Client: A tryptophan sits on a helix at this binding site. What protein is it part of, and how does the binder meet it?

The target sequence: MSSEKQISVSITVPFPRELIFSVLANPEVHTSFDGSGTVKDLVSGSILTDIGDVFKVKMQMWGFSYKIKNTVVEYEQDSLIAWSHMGKHRWRYKLSDTDTGTLITETFDWSYSVFPWLIELAGYPRSHPEQMKETLKRLVDYLEKL

The starting design, a 64-residue minibinder: NKYIERLLLRAAEMYRFISRLIRKYDNSDGDSEDHEDYLNDIKFIVPMFIAFLQFVESEIKKAQ

Modelled complex:
Amino acid sequence: MSSEKQISVSITVPFPRELIFSVLANPEVHTSFDGSGTVKDLVSGSILTDIGDVFKVKMQMWGFSYKIKNTVVEYEQDSLIAWSHMGKHRWRYKLSDTDTGTLITETFDWSYSVFPWLIELAGYPRSHPEQMKETLKRLVDYLEKL
Amino acid sequence: NKYIERLLLRAAEMYRFISRLIRKYDNSDGDSEDHEDYLNDIKFIVPMFIAFLQFVESEIKKAQ
């Protein structure tokens, strides 16, 4: 039961899954919707197409800049994409059809983390939901401007 | 005490992880992408380890 080591936020939007997925699978636009304020620039990587694809980003945290390698660890075209870095926690987006569009579920999953206790000690499960809601809001704003 | 002992065991866990990462860095080809990726991972995790050690020090002082 890994569900106790994950948190999710959701929003329903009037866009098809294919459009939303194309945005999520494009690392160049991640800085446009990142709600944490830590993802600054894409260093390398192209459109994500399968498990094992890599993109590298410049992040700013704790007063320092970091070059972080992300690897796609879950991938179902137009339905599911997740990535992780060395810490092995996952950022996951799941897209489900609704009567009026698409339900987007963003999940932070630390069940795979190399140090789950460190994630919990840092208070991230409590602080992440607000950042995740901001990410979904920014994603919607980006989609509305396409 | 058991709480402090547990914090020290977790510090050892992080140390072993960082040590393995350093060995991978040392064993990788200096021109490879893996070499640079290991270095960047070390740069990312080491400050977190230092911050955790400072937290442990603070908790030891509280127990005195």

Consultant: The target is dimethyladenosine transferase from Actinomycetota, possibly just one domain of it. All structures and binding effects here are computed predictions, not experimental findings.

That tryptophan, Trp117, forms a hydrophobic patch with the target's Val114, Phe115, Leu118 and Leu121. The binder meets it with Arg10, Glu13, Met14 and Phe17 from its first helix, and Phe52 and Phe55 from its second. The second helix also lies against the target's Met86 loop and the strand carrying Tyr66, and pairs acidic side chains with target Lys56, Lys67 and Lys69. Each trial makes substitutions in the best binder so far, called the template.

Client: What does R10K+Y15F+V56I do to the starting design?

Consultant: Computed binding is essentially unchanged, so the template stays. Lys10 rests against target Trp117 as arginine did, consistent with either long cationic side chain suiting an aromatic ring. Binder positions 15 and 56 make no lasting contact with the target before or after.

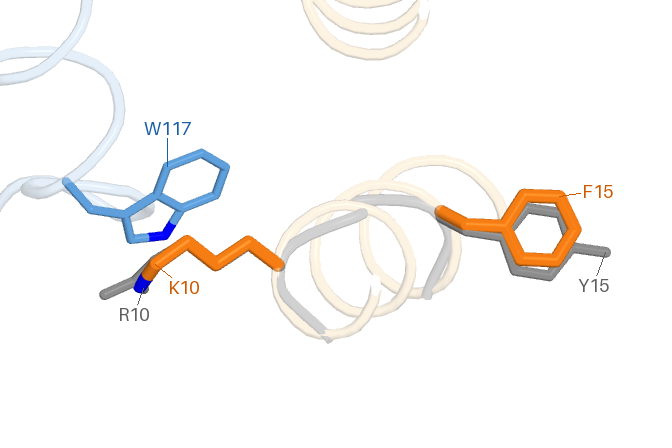
R10K and Y15F are shown with target Trp117, with old side chains in gray, new ones in orange and target residues in blue. These views use one predicted model apiece and draw its polar contacts as dashes; the text counts only contacts that most of the models share.

Client: And L21M+F44Y?

Consultant: The modelled interface improves, and this becomes the template. Met21 settles against target Met86, which leucine only grazed. Tyr44 keeps phenylalanine's contacts with target Tyr66, Ile68, His85 and Met86 while adding a hydroxyl. Elsewhere, binder Asn40 gains a hydrogen bond to the backbone of target Lys67, and binder Pro47 meets target Trp62. Either substitution could be responsible.

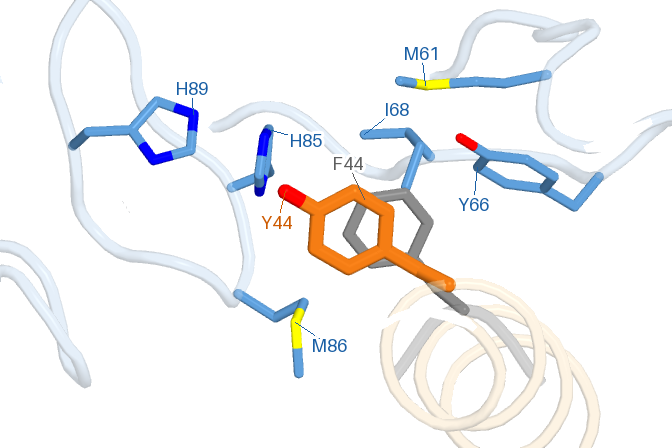
F44Y is shown among target residues including Tyr66, Ile68, His85 and Met86.

Client: How does E13H+N40Q fare?

Consultant: It underperforms badly in silico and is dropped. The binder can no longer be placed reliably on the target. In the template, Glu13 hydrogen-bonds to target Trp117, and Asn40 to the backbone of target Lys67. Such bonds depend on reach and angle, so either replacement could plausibly spoil one.

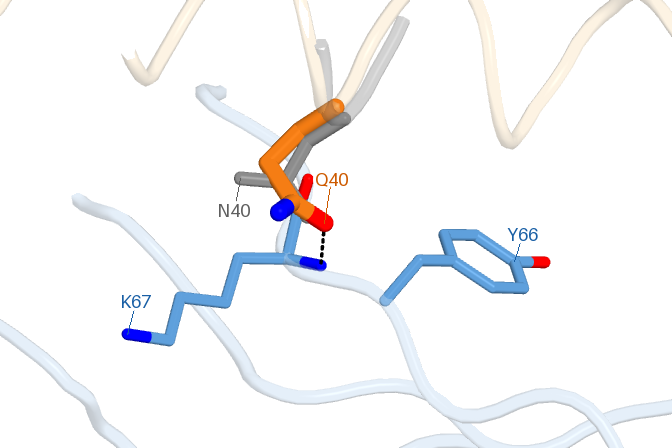
N40Q is shown beside target Tyr66 and Lys67.

Client: What about R10Y+E13I+D41E?

Consultant: Computed binding goes down sharply, with no trustworthy pose to inspect. The template's Arg10 and Glu13 meet target Trp117, and its Asp41 lies against target Met86. Isoleucine's side chain cannot make glutamate's hydrogen bond, which makes it a suspect, though the trial does not isolate it.

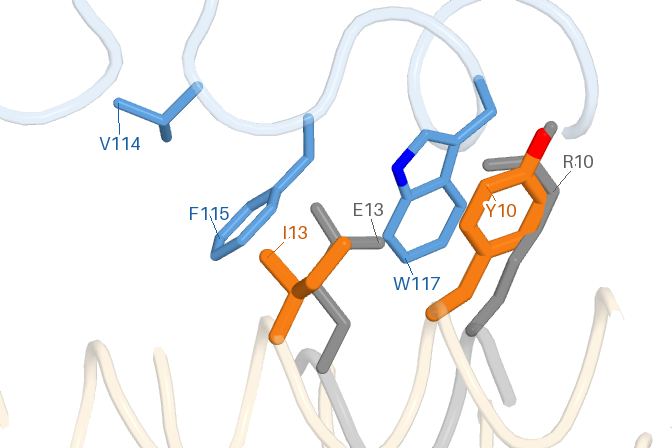
E13I and R10Y are shown with target Val114, Phe115 and Trp117.

Client: What happens with R10W+Y44S+F55L?

Consultant: This is a poorer predicted binder, so the template holds. Trp10 reaches target Leu121 as well as Trp117, but the small Ser44 keeps only target Tyr66, giving up Ile68, His85 and Met86. Leu55 hardly reaches target Leu121, and binder Phe52 loses it too. The packing lost along the second helix probably outweighs the gain on the first.

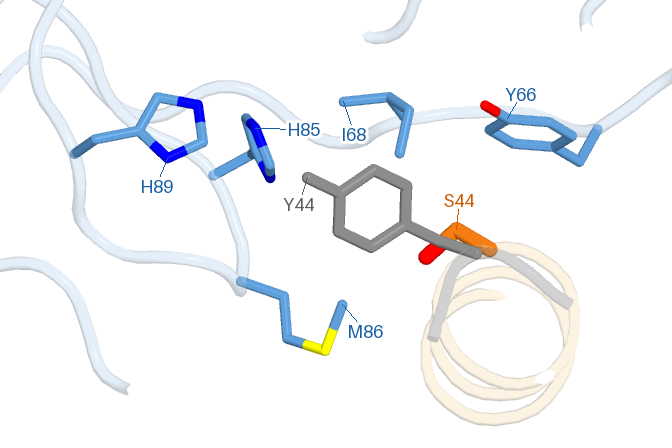
Y44S is shown with target Tyr66, Ile68, His85, Met86 and His89.

Client: Where does R10I+M14F+F55Y land?

Consultant: The modelled interface deteriorates severely, and no dependable binding arrangement emerges. The template's Met14 nestles among target Phe115, Trp117 and Leu118, where a rigid ring may not fit as a flexible chain does. The other substitutions alter partners of target Trp117 and Leu121, so they could contribute too.

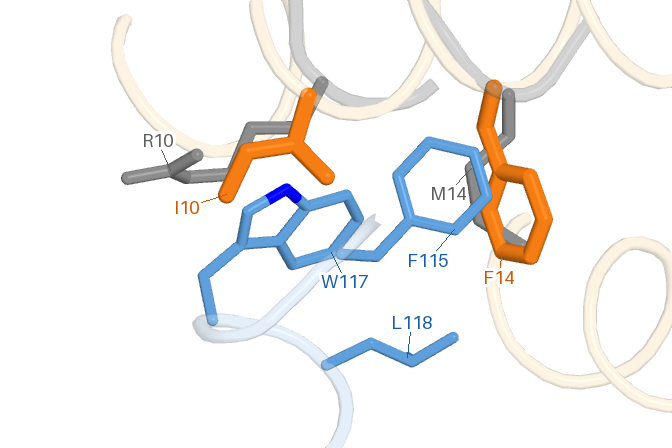
M14F and R10I are laid onto the earlier design's pose, beside target Phe115, Trp117 and Leu118.

Client: What is predicted for F17Y+D41A+I45F?

Consultant: Computed binding goes up, and all three are carried forward. Ile45 only brushed target Met86 and Phe115, whereas Phe45 sits against both and against Val114. Tyr17 keeps target Val114 and Phe115 but leaves Met86, which Ala41 still touches, now without a charge.

Binder Tyr44 trades target Ile68 for Gly87, Met21 leaves target Met86, and Asp37 loses its salt bridge to target Lys56. Fuller, less polar packing between the target's loops may explain the net gain, but the credit belongs to the set.

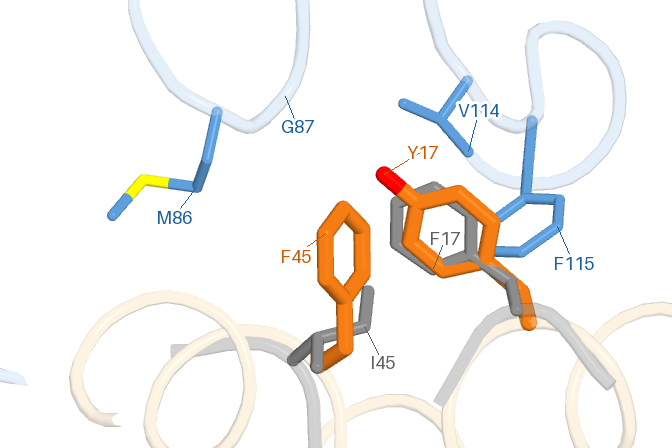
F17Y and I45F are shown with target Met86, Gly87, Val114 and Phe115.

Client: And Y17W+K43M+F45W on that template?

Consultant: It is a far poorer predicted binder and is set aside. Trp17 keeps tyrosine's partners, Met43 shifts from target Tyr66 to Phe64, and Trp45 picks up target Gly87 and Leu118 but loses Met86. Binder Tyr44 also loses Met86, Asn40 moves its packing from target Lys67 to Ile68, and Glu13 loses its hydrogen bond to target Trp117. These scattered changes suggest that the bulkier rings push the binder out of register.

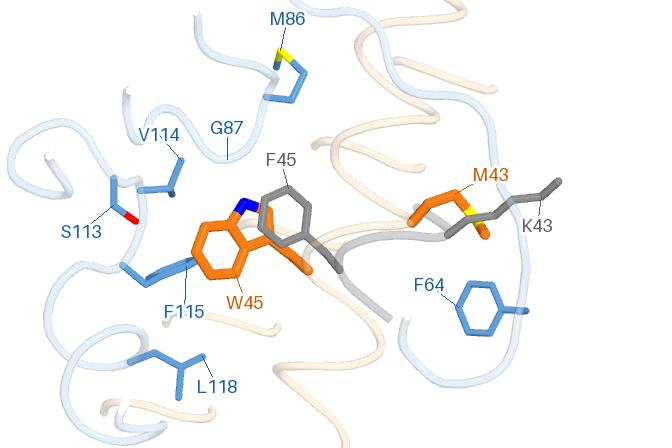
F45W and K43M are shown with target residues including Phe64, Met86, Phe115 and Leu118.

Client: How about E13M+Y44M+P47Y?

Consultant: That variant underperforms by a wide margin in silico. Met13 only skims target Phe115 and Trp117, without glutamate's hydrogen bond. Met44 keeps most of tyrosine's partners, and Tyr47 meets target Phe64 and Tyr66 in place of Trp62. Binder Asn40 also loses its backbone hydrogen bond. Contacts gained elsewhere apparently cannot make up for the lost polar anchors.

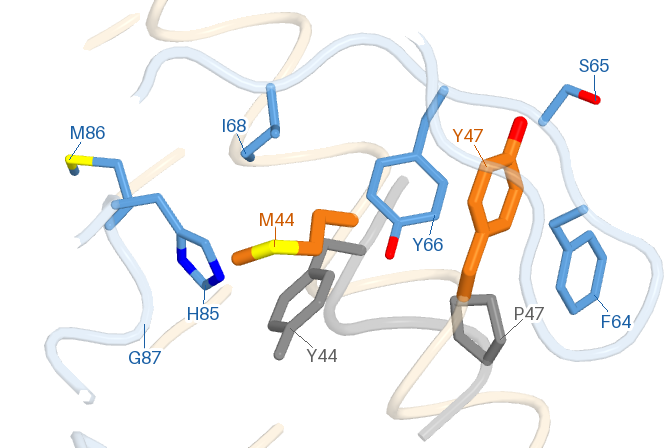
Y44M and P47Y are shown with target residues including Phe64, Tyr66, His85 and Met86.

Client: What comes of R10K+E33D+H35K?

Consultant: Computed binding goes down, leaving the template in place. Glu33 forms a salt bridge with target Lys56 in the template, while the shorter Asp33 finds no stable partner. Binder Asn40 also stops packing against target Lys67. Lys10 still meets target Trp117 and was tolerated earlier, and position 35 stays off the target, so the shortened acid is the likeliest cause.

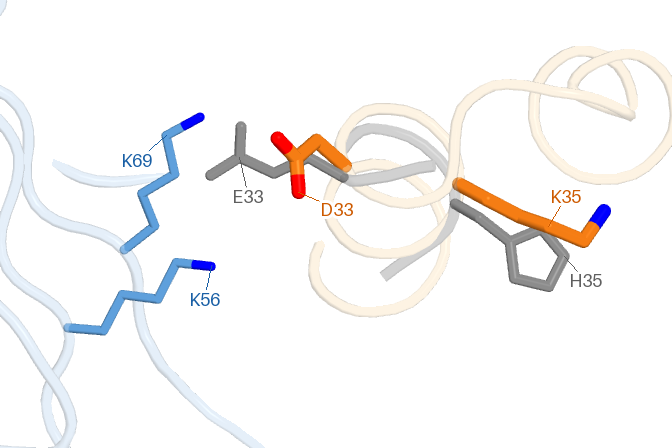
E33D and H35K are shown with target Lys56 and Lys69.

Client: What does R10Y+M21L give?

Consultant: Predicted binding holds about level, and the template is kept. Tyr10 lies against target Trp117 as arginine did, and neither residue at binder position 21 keeps hold of the target. This suggests that R10Y was not the main problem in R10Y+E13I+D41E.

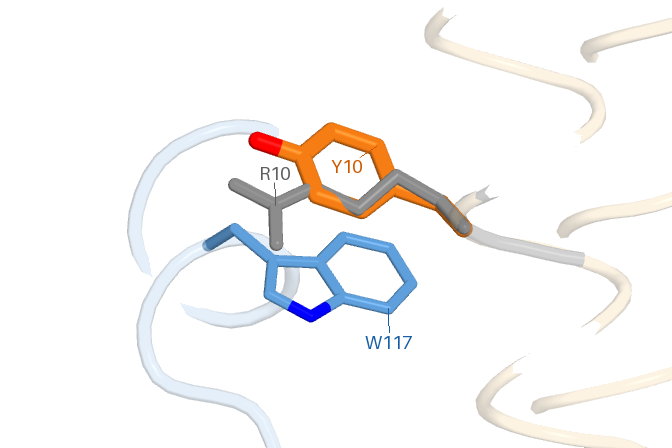
R10Y is shown beside target Trp117.

Client: And M14W+E33D+Y44F?

Consultant: The modelled interface deteriorates drastically, leaving the binder's placement uncertain. Tryptophan may be too large for Met14's place among target Phe115, Trp117 and Leu118. However, the variant also shortens the acid that pairs with target Lys56 and removes the hydroxyl from binder Tyr44, so the causes cannot be separated.

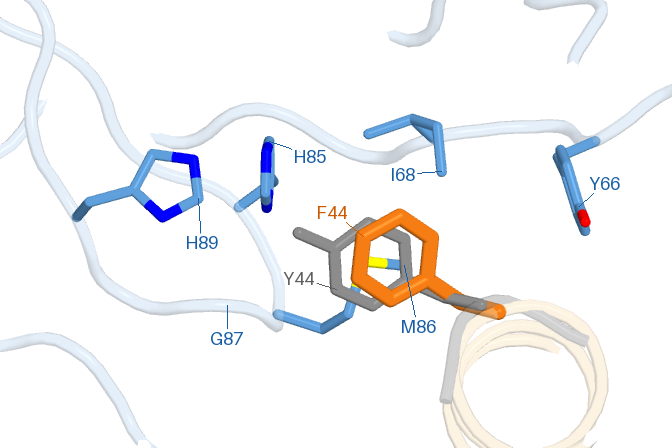
Y44F is shown among target residues including Tyr66, His85, Met86 and Gly87.

Client: How does E13I+E33D compare with the template?

Consultant: Computed binding goes down steeply. Ile13 loses the hydrogen bond to target Trp117 and scarcely reaches Phe115. Asp33 again loses target Lys56, although binder Asp37 picks up that lysine. Since the drop was smaller when E33D came with R10K+H35K on this same template, the loss of Glu13 probably accounts for much of the damage.

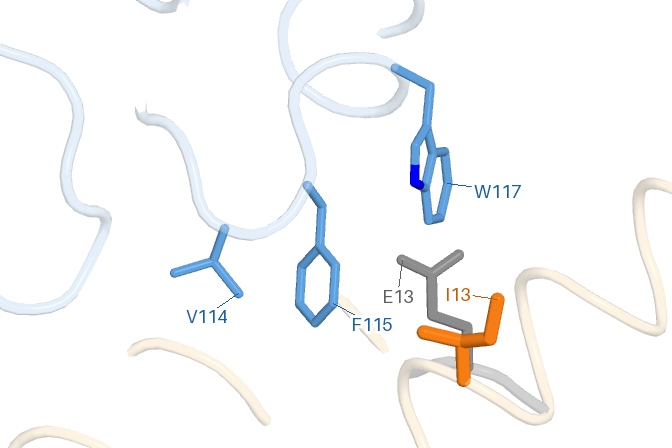
E13I is shown with target Val114, Phe115 and Trp117.

Client: What about M21L+K43V+M48Q?

Consultant: It outperforms the template in silico and replaces it. Leu21, like methionine, stays clear of the target. Val43 keeps lysine's contact with target Tyr66, using a compact, uncharged side chain. Gln48 largely withdraws from target Leu118, where methionine rested, and binder Phe52 now reaches that leucine. Removing a positive charge near the target's lysines may help, as may the repacking, but the contacts single out no cause.

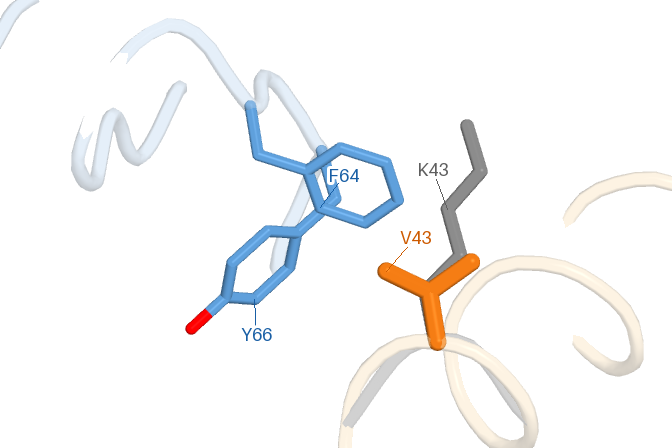
K43V is shown beside target Phe64 and Tyr66.

Client: What happens with R10M+M14A+F55I?

Consultant: The result is a much poorer predicted binder. Met10 keeps target Trp117, but Ala14, while still touching Phe115 and Trp117, falls short of Leu118. Ile55 loses phenylalanine's contact with target Leu121. The smaller side chains seem to leave the hydrophobic patch underfilled.

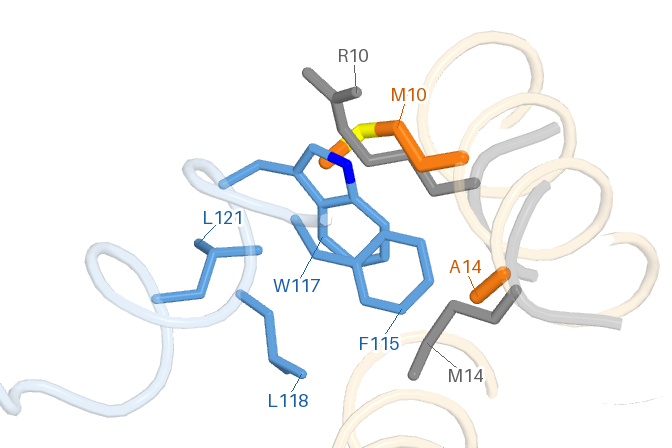
M14A and R10M are shown with target Phe115, Trp117, Leu118 and Leu121.

Client: And M14Y+E36Q+N40L?

Consultant: In silico it underperforms heavily, and no convincing pose is found. Glutamine cannot reproduce the salt bridge from binder Glu36 to target Lys67, nor leucine the hydrogen bond from Asn40 to that lysine's backbone. Tyrosine also puts a ring in Met14's place. Any of these could be responsible.

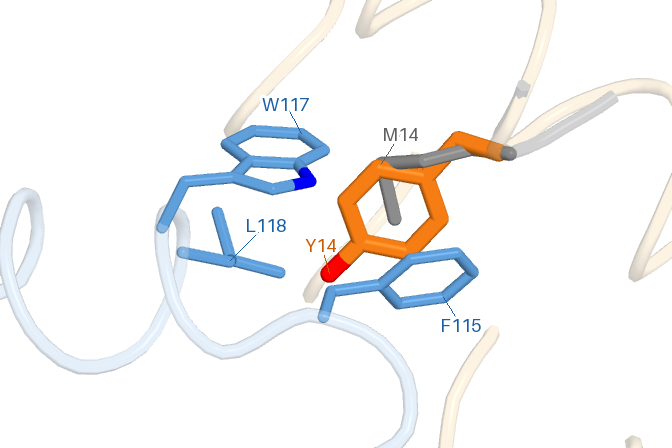
M14Y is laid onto the earlier design's pose, beside target Phe115, Trp117 and Leu118.

Client: How does R10L+F52M do?

Consultant: The modelled interface deteriorates, so neither substitution is kept. Leu10 still meets target Trp117, and Met52 retains target Trp117, Leu118 and Leu121. The contacts do not explain the drop, though a flat ring at position 52 may cover the patch better.

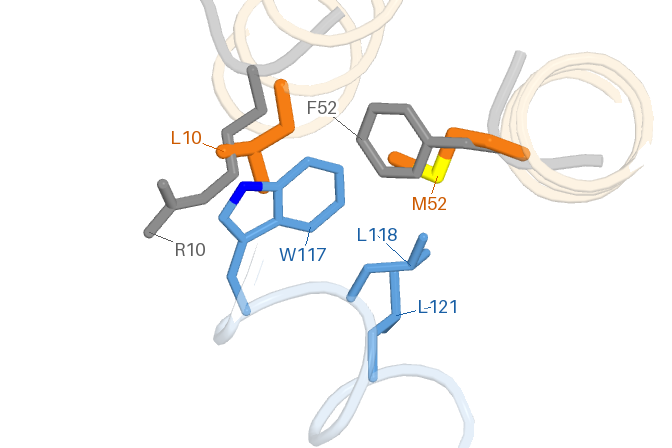
F52M and R10L are shown with target Trp117, Leu118 and Leu121.

Client: Which design ranks highest overall?

Consultant: The template produced by M21L+K43V+M48Q is a far better predicted binder than the start, with a confidently modelled interface. It carries F17Y+D41A+K43V+F44Y+I45F+M48Q, with position 21 back at leucine.

Its sequence: NKYIERLLLRAAEMYRYISRLIRKYDNSDGDSEDHEDYLNAIVYFVPQFIAFLQFVESEIKKAQ

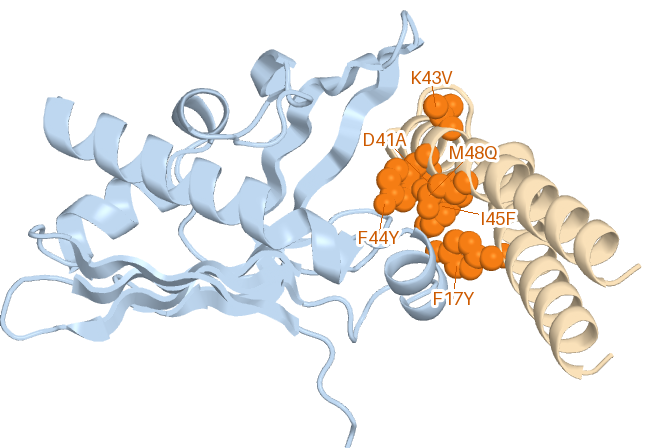
The whole final complex is shown with the target in pale blue, the binder in pale orange and side chains that differ from the start as orange spheres.

Client: So what does this target want from a binder?

Consultant: The predictions favor closely fitted hydrophobic packing, held by polar side chains of the right reach. On the first helix, that means Glu13 hydrogen-bonding to target Trp117, a flexible Met14 among target Phe115, Trp117 and Leu118, and Tyr17 against target Val114 and Phe115. Position 10 is more forgiving, accepting lysine or tyrosine.

On the second helix, they favor aromatic Tyr44 and Phe45 with a small Ala41 around target Met86, Val43 against target Tyr66, and Phe52 and Phe55 over the target helix bearing Leu121. Binder Glu33, Glu36 and Asp37 complement the target's lysines, while Asn40 bonds to the backbone of target Lys67.

Because the substitutions came in groups, rules for single positions are inferences. With that caution, the predictions argue against replacing Glu13 or Asn40, shortening Glu33, putting a ring or alanine at position 14, removing the rings at 44, 52 or 55, and placing tryptophans at both 17 and 45.